The starting design is a nanobody directed at a Streptomyces toxin of the RelE/ParE family, part of a type II toxin-antitoxin system.

Target sequence: MKYDIRFTESARAQLRDIDQSQALRILRKLTALLDDPYGLDTTALVGSDGDERRLRIGDHRVIYTFQDSRLLVCVVRVGHRGEVYRRR

Starting nanobody: EVQLVESGGGLVQPGGSLRLSCAASGFTSSTVLVAWYRQAPGKGRELVAGIWRGGVIEYADSVKGRFTISRDNAKNTLYLQMNSLRPEDTAVYYCAALSWVPGDGGTLRGYWGQGTLVTVSS

Backbone model:
Amino acid sequence: MKYDIRFTESARAQLRDIDQSQALRILRKLTALLDDPYGLDTTALVGSDGDERRLRIGDHRVIYTFQDSRLLVCVVRVGHRGEVYRRR
Amino acid sequence: EVQLVESGGGLVQPGGSLRLSCAASGFTSSTVLVAWYRQAPGKGRELVAGIWRGGVIEYADSVKGRFTISRDNAKNTLYLQMNSLRPEDTAVYYCAALSWVPGDGGTLRGYWGQGTLVTVSS
Repeated sequence: MKYDIRFTESARAQLRDIDQSQALRILRKLTALLDDPYGLDTTALVGSDGDERRLRIGDHRVIYTFQDSRLLVCVVRVGHRGEVYRRR
Repeated sequence: EVQLVESGGGLVQPGGSLRLSCAASGFTSSTVLVAWYRQAPGKGRELVAGIWRGGVIEYADSVKGRFTISRDNAKNTLYLQMNSLRPEDTAVYYCAALSWVPGDGGTLRGYWGQGTLVTVSS
């Protein structure tokens, strides 16, 4: 199991702004994607070029893509479910 | 780069105890998690216990009250004390670290040891 997790600059900032206990739950769930990027609590996002997926962690969501050929999970957005889809 | 070597696995009867050790080449300020994972036959790896940057400790629900994670920063060593062991605790136990890649503030990389086998059997 050798996937790396890449965060965009905005996703990393979003993760740093989240309460520490919630950020830990998010990171714990993200490590599961290193084994199975299509695992439980994930679903494809409609209208996102078909690449983006959502990982659910309680009231928080992670929007990510993954590239099997590059062994890479790319986290694009992290936030509360009411905010993660907003464009600013 | 982090190098991790586990030890302390073995055969133990149900209700018994083991202490796992993980020697590391060094954890840095870029390390966000040091943890024990386990993988039972035919299953994926699961987090057993972890110490996050800032000192917050997490346990899988299945091990709460029975397992204790600790670390000795002077020795760069992570421990897992496993008490009241059950047959379902049988697995290969892996020491892990998650760290930001130096010079790349956007990539989090997992480092894994080779694992130590714990067998809980009569």

All structures and binding effects here are computed rather than measured, and may be mistaken. Residues are numbered sequentially along each chain, not by an antibody scheme.

The binder's CDR3 loop lies along a target strand, where its G106 and L108 form backbone hydrogen bonds with the target's F7 and I5. Binder T107 and R109 rest against target D4, with R109 forming a salt bridge, while binder W100 lies against target F7 and R12. From CDR2, W52 covers the target's L24 and L27, and V56 meets its Q20 and L24. Framework residues Y37, L47 and W112 reach the target's T31, R28 and M1, respectively.

The first design carries R109N, which in silico should sharply lower affinity for the target. Arginine pairs its positive charge with target D4, whereas asparagine is neutral and much shorter. Losing that pairing is a plausible cause, though the variant cannot be placed on the target reliably enough to inspect.

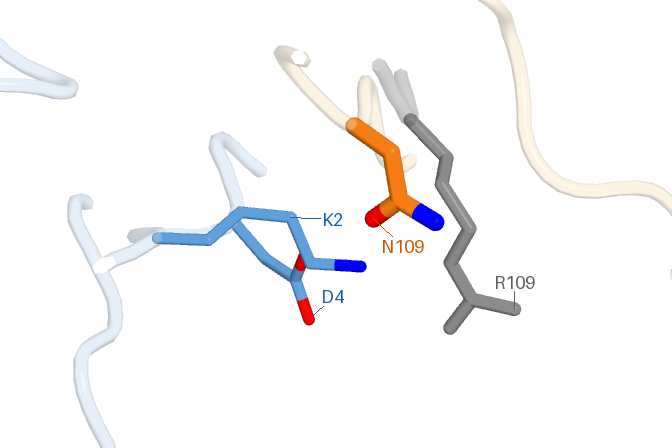
R109N beside target K2 and D4, with the old side chain in gray, the new one in orange and target residues in blue. Throughout, dashed lines are the polar contacts of just the one model drawn; only those that persist from model to model count as bonds in the text.

According to the prediction, T31V in CDR1 makes the binder no better or worse at holding the target. Valine replaces threonine's hydroxyl with a methyl group, but neither residue keeps up any contact with the toxin.

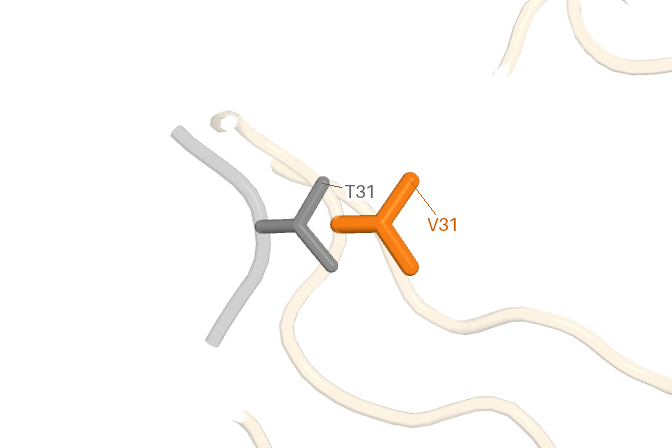
The binder's T31V, with no target residue near enough to draw.

With W52R, the modelled binder is likely far looser than the best design so far, which is still the start. Tryptophan spreads its broad ring over L24 and L27 on a target helix. Arginine yields no dependable pose, and its charged tip is probably a poor partner for those hydrophobic side chains.

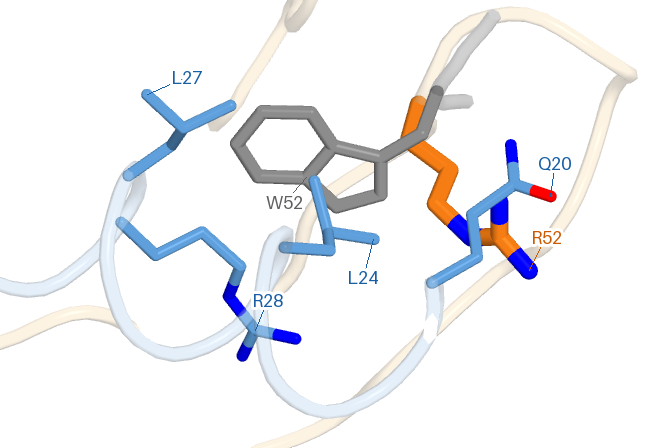
W52R with target Q20, L24, L27 and R28.

The computed binding call for V56Q is no change. Valine sits against target Q20 and L24, while the more polar glutamine only grazes L24. Elsewhere, binder R45 gains a salt bridge to target D35 and binder W100 loses contact with target R12, so gains and losses may cancel.

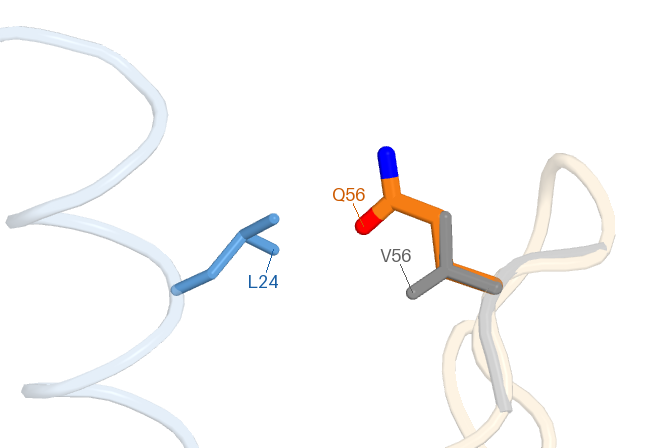
V56Q near target L24, with the old binder laid onto the new pose.

In silico, R53G should leave affinity about where it is. This CDR2 arginine only brushes target Q20, and glycine makes no lasting contact. Although it neighbours the binder's W52, the long side chain seems to contribute little.

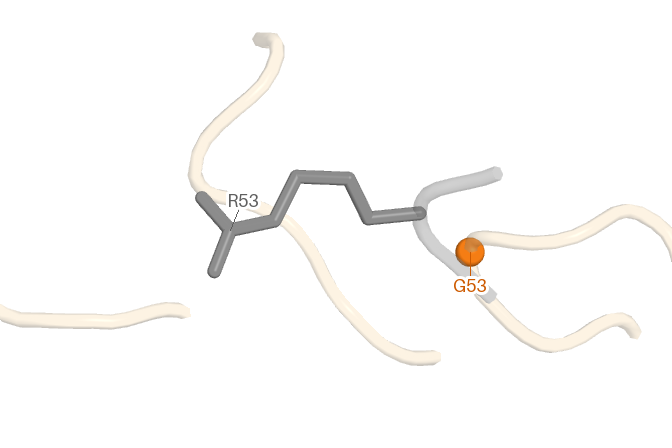
R53G, with no target residue close enough to show.

The prediction for E58N is a binder that holds the target about as well as before. Glutamate skims target L24, R25 and R28, while asparagine settles against R28, and binder W100 parts from target R12. A negative charge near arginines looks useful, but such a glancing approach may be worth little.

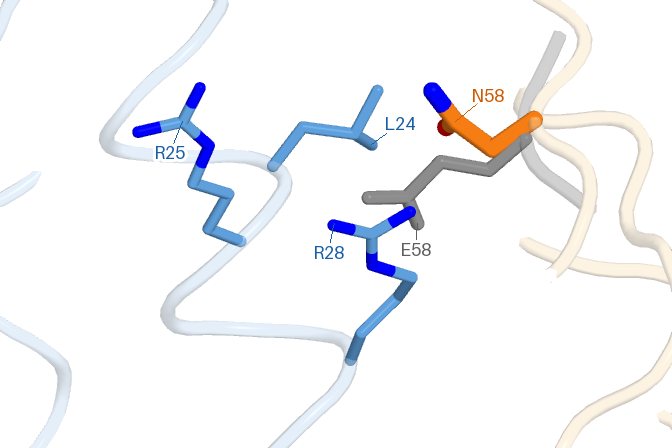
E58N with target L24, R25 and R28.

G105R gives a design predicted to bind on par with the best design so far. Glycine scarcely meets target R12. The new arginine hydrogen-bonds to it through the backbone but also brings like charges together, and binder W100 loses its contact with R12. These effects may offset one another.

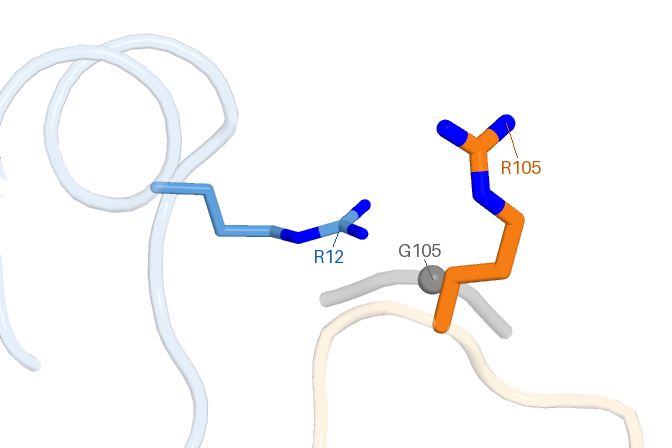
G105R beside target R12.

For R53S, the predicted effect on binding is neutral. Serine gives up arginine's faint touch on target Q20, and binder W100 again leaves target R12. That tryptophan contact has now vanished in several designs without an evident penalty, which suggests it is dispensable.

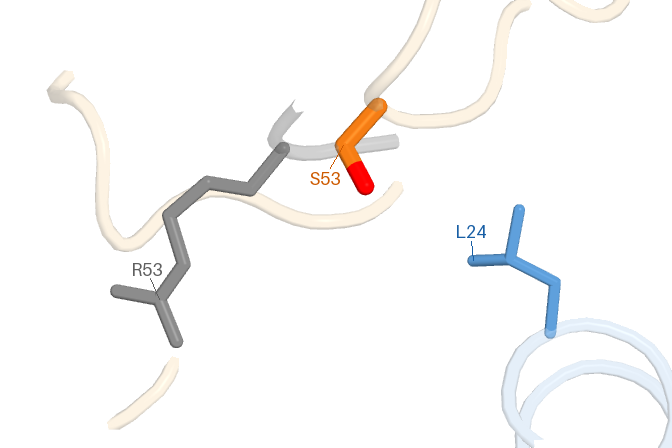
R53S near target L24.

In silico, G54I should not appreciably alter affinity. Glycine has no stable partner here, and isoleucine reaches target Q20. A hydrophobic group laid against a flexible, polar glutamine may simply bury too little to matter.

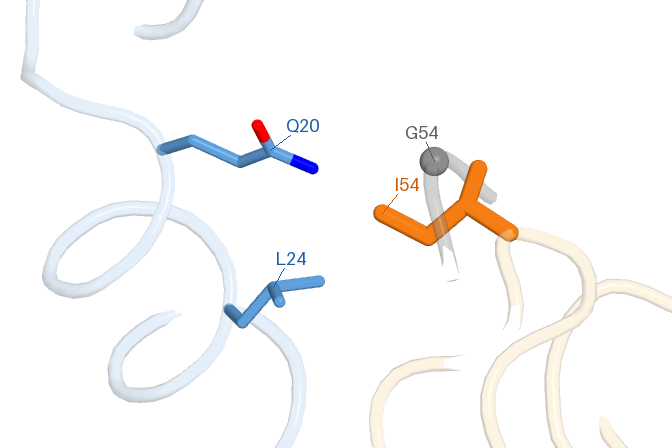
G54I with target Q20 and L24.

According to the prediction, T107N makes the binder worse at holding the target. Threonine rests on target D4, between the binder residues that pair with the target's backbone, and the asparagine variant has no trustworthy placement. Threonine branches at its beta carbon and favors extended strands, so it may help hold this stretch in shape.

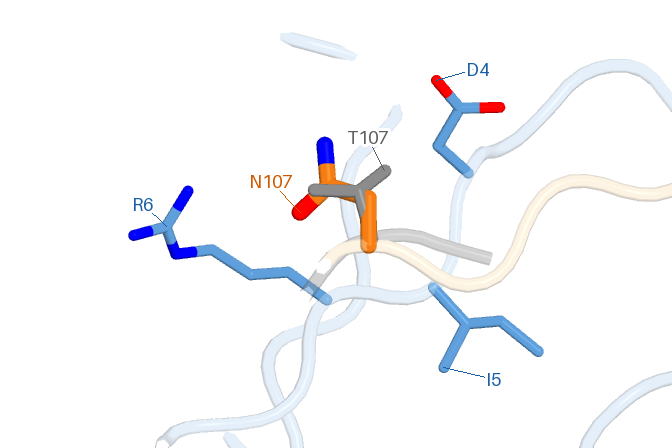
T107N with target D4, I5 and R6.

With Y59E, the binder is expected to be about as tight as the best design so far. Trading an aromatic ring for an acid is a large chemical change, but neither side chain steadily engages the target from this CDR2 position.

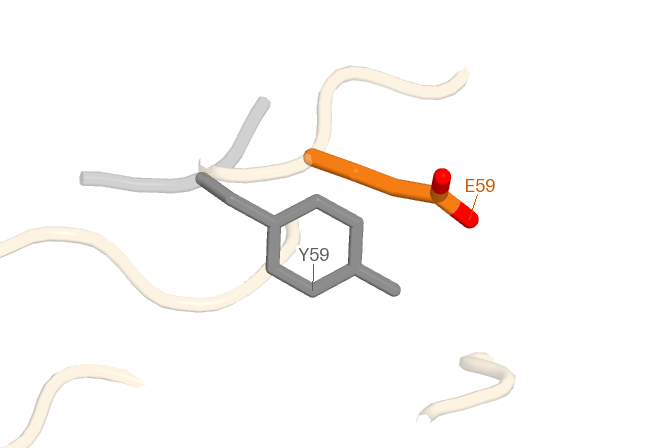
Y59E, with no target residue within drawing range.

The computed call for E58S is unchanged binding. Of glutamate's light contacts with target L24, R25 and R28, serine keeps only a trace at R28. Together with E58N, this suggests that the starting design does not depend on a negative charge here.

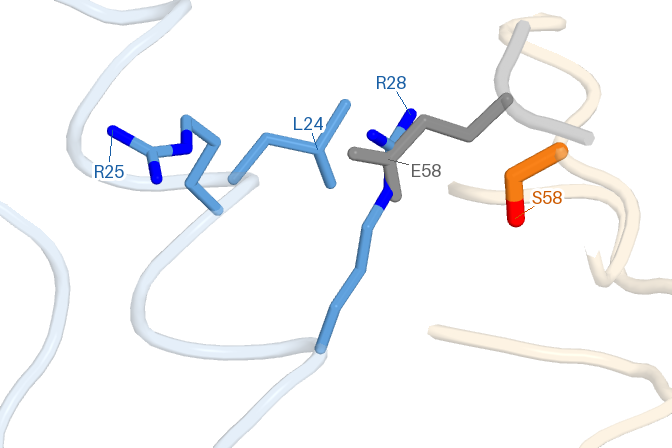
E58S with target L24, R25 and R28.

In silico, R109L should lower affinity for the target. Leucine can mimic part of arginine's hydrocarbon stem but cannot form its salt bridge with target D4, and no reliable pose emerges. The loss is milder than with asparagine, perhaps because some nonpolar bulk remains.

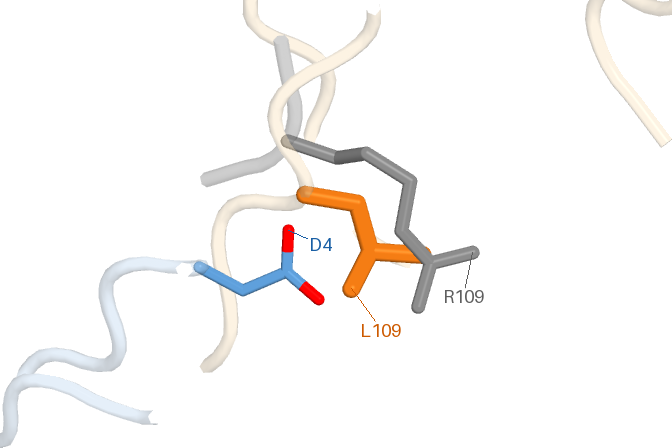
R109L beside target D4.

By the prediction, G54N leaves the binder's hold on the target much the same. Asparagine adds a hydrogen bond to target Q20 where glycine offers nothing steady. An exposed hydrogen bond largely replaces bonds to water, which may explain why it achieves no more than isoleucine's contact.

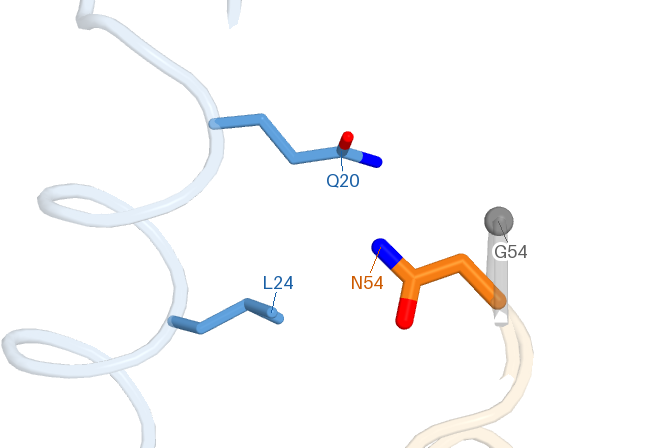
G54N with target Q20 and L24.

With G110R, the binder is predicted to be far tighter than the best design so far. Glycine makes no sustained contact, whereas arginine stretches from CDR3 to a target helix, lying against L34 and forming a salt bridge with D35. Its nonpolar stem and charged tip appear well matched to these neighbours. Binder W100 also gains target L15, while binder L47 leaves target R28. G110R is carried forward as the basis of the new best design so far.

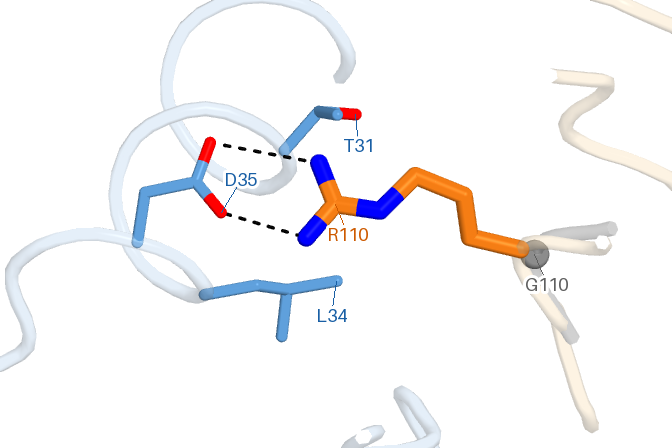
G110R with target T31, L34 and D35.

On that background, the computed binding call for R53I is no change. Arginine now grazes target L24, and isoleucine only brushes Q20 and L24. A hydrogen bond from binder T107 to target R6, present in the G110R design, disappears at no evident cost. The substitution is not kept.

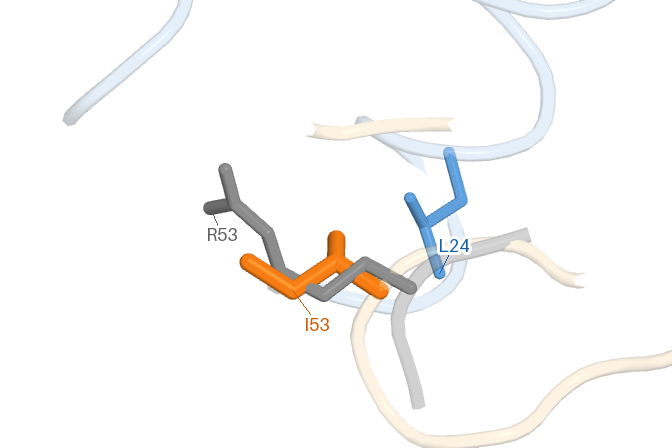
R53I near target L24.

In silico, G106L should raise affinity beyond that of the G110R design. Leucine preserves glycine's backbone hydrogen bond with target F7 and adds contacts with target R6, E9 and R12. These residues are charged, but their hydrocarbon stems can offer leucine a surface, and replacing glycine may also steady the loop. The gain comes although binder E58 loses a salt bridge it had formed with target R28, and binder L108 no longer rests on target F7. G106L is kept alongside G110R.

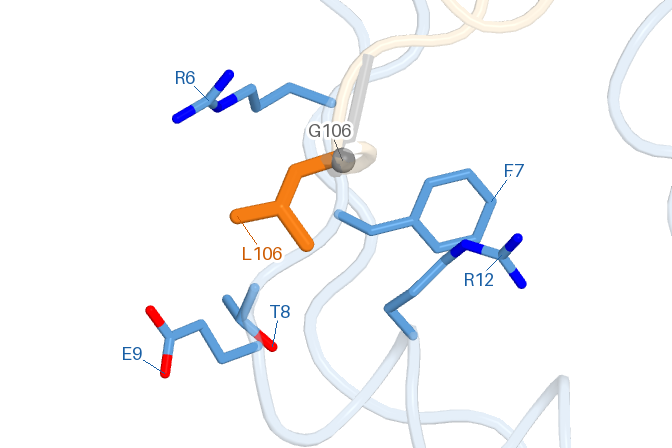
G106L with target R6, F7, T8, E9 and R12.

According to the prediction, R109P makes the binder far worse at holding the target than the best design so far. Proline cannot replace arginine's salt bridge to target D4, and its ring may distort the backbone beside the paired strand. With no credible pose for the variant, both explanations remain inferences, and arginine stays.

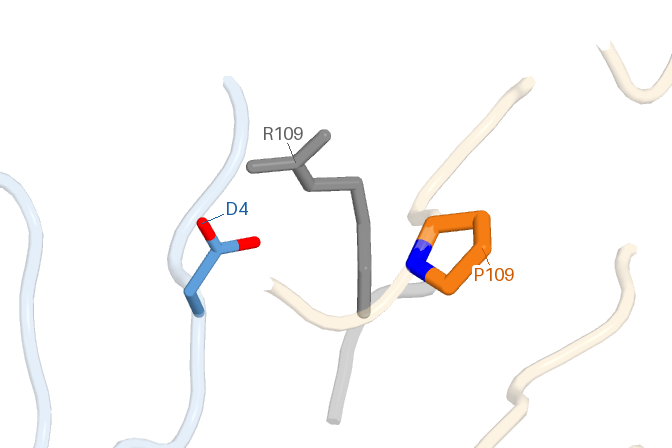
R109P beside target D4, with the variant laid onto the earlier design's pose.

The best design overall combines G106L and G110R. It is predicted to bind far better than the start, with moderate confidence in its modelled interface.

Final sequence: EVQLVESGGGLVQPGGSLRLSCAASGFTSSTVLVAWYRQAPGKGRELVAGIWRGGVIEYADSVKGRFTISRDNAKNTLYLQMNSLRPEDTAVYYCAALSWVPGDGLTLRRYWGQGTLVTVSS

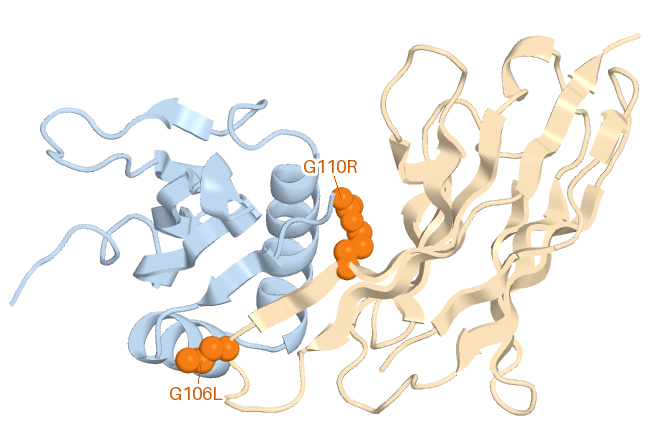
The whole final complex, with the target in pale blue, the binder in pale orange and the side chains from G106L and G110R as orange spheres.

Against this target, the predictions favor a CDR3 that pairs with the target's backbone at I5 and F7 and supports that pairing with well-matched side chains. On the binder, these are leucine at 106 against target R6, E9 and R12, threonine at 107 beside target D4 and R6, arginine at 109 for target D4, and arginine at 110 for target L34 and D35. Large aromatic rings cover the nearby hydrophobic surfaces. In the final model, binder W52 lies on target L27 and R28, and binder W100 on target F7, R12 and L15, although no substitution tests W100.

The predictions argue against replacing the binder's R109 with a neutral residue, especially asparagine or proline, exchanging its T107 for asparagine, or putting arginine in place of its W52. Binder positions 31, 53, 54, 56, 58, 59 and 105 tolerate the substitutions tried but gain nothing from them, even when a new contact appears. The favored additions are side chains that replace glycines at either end of the paired stretch, at 106 and 110, and complement the target surface within their reach.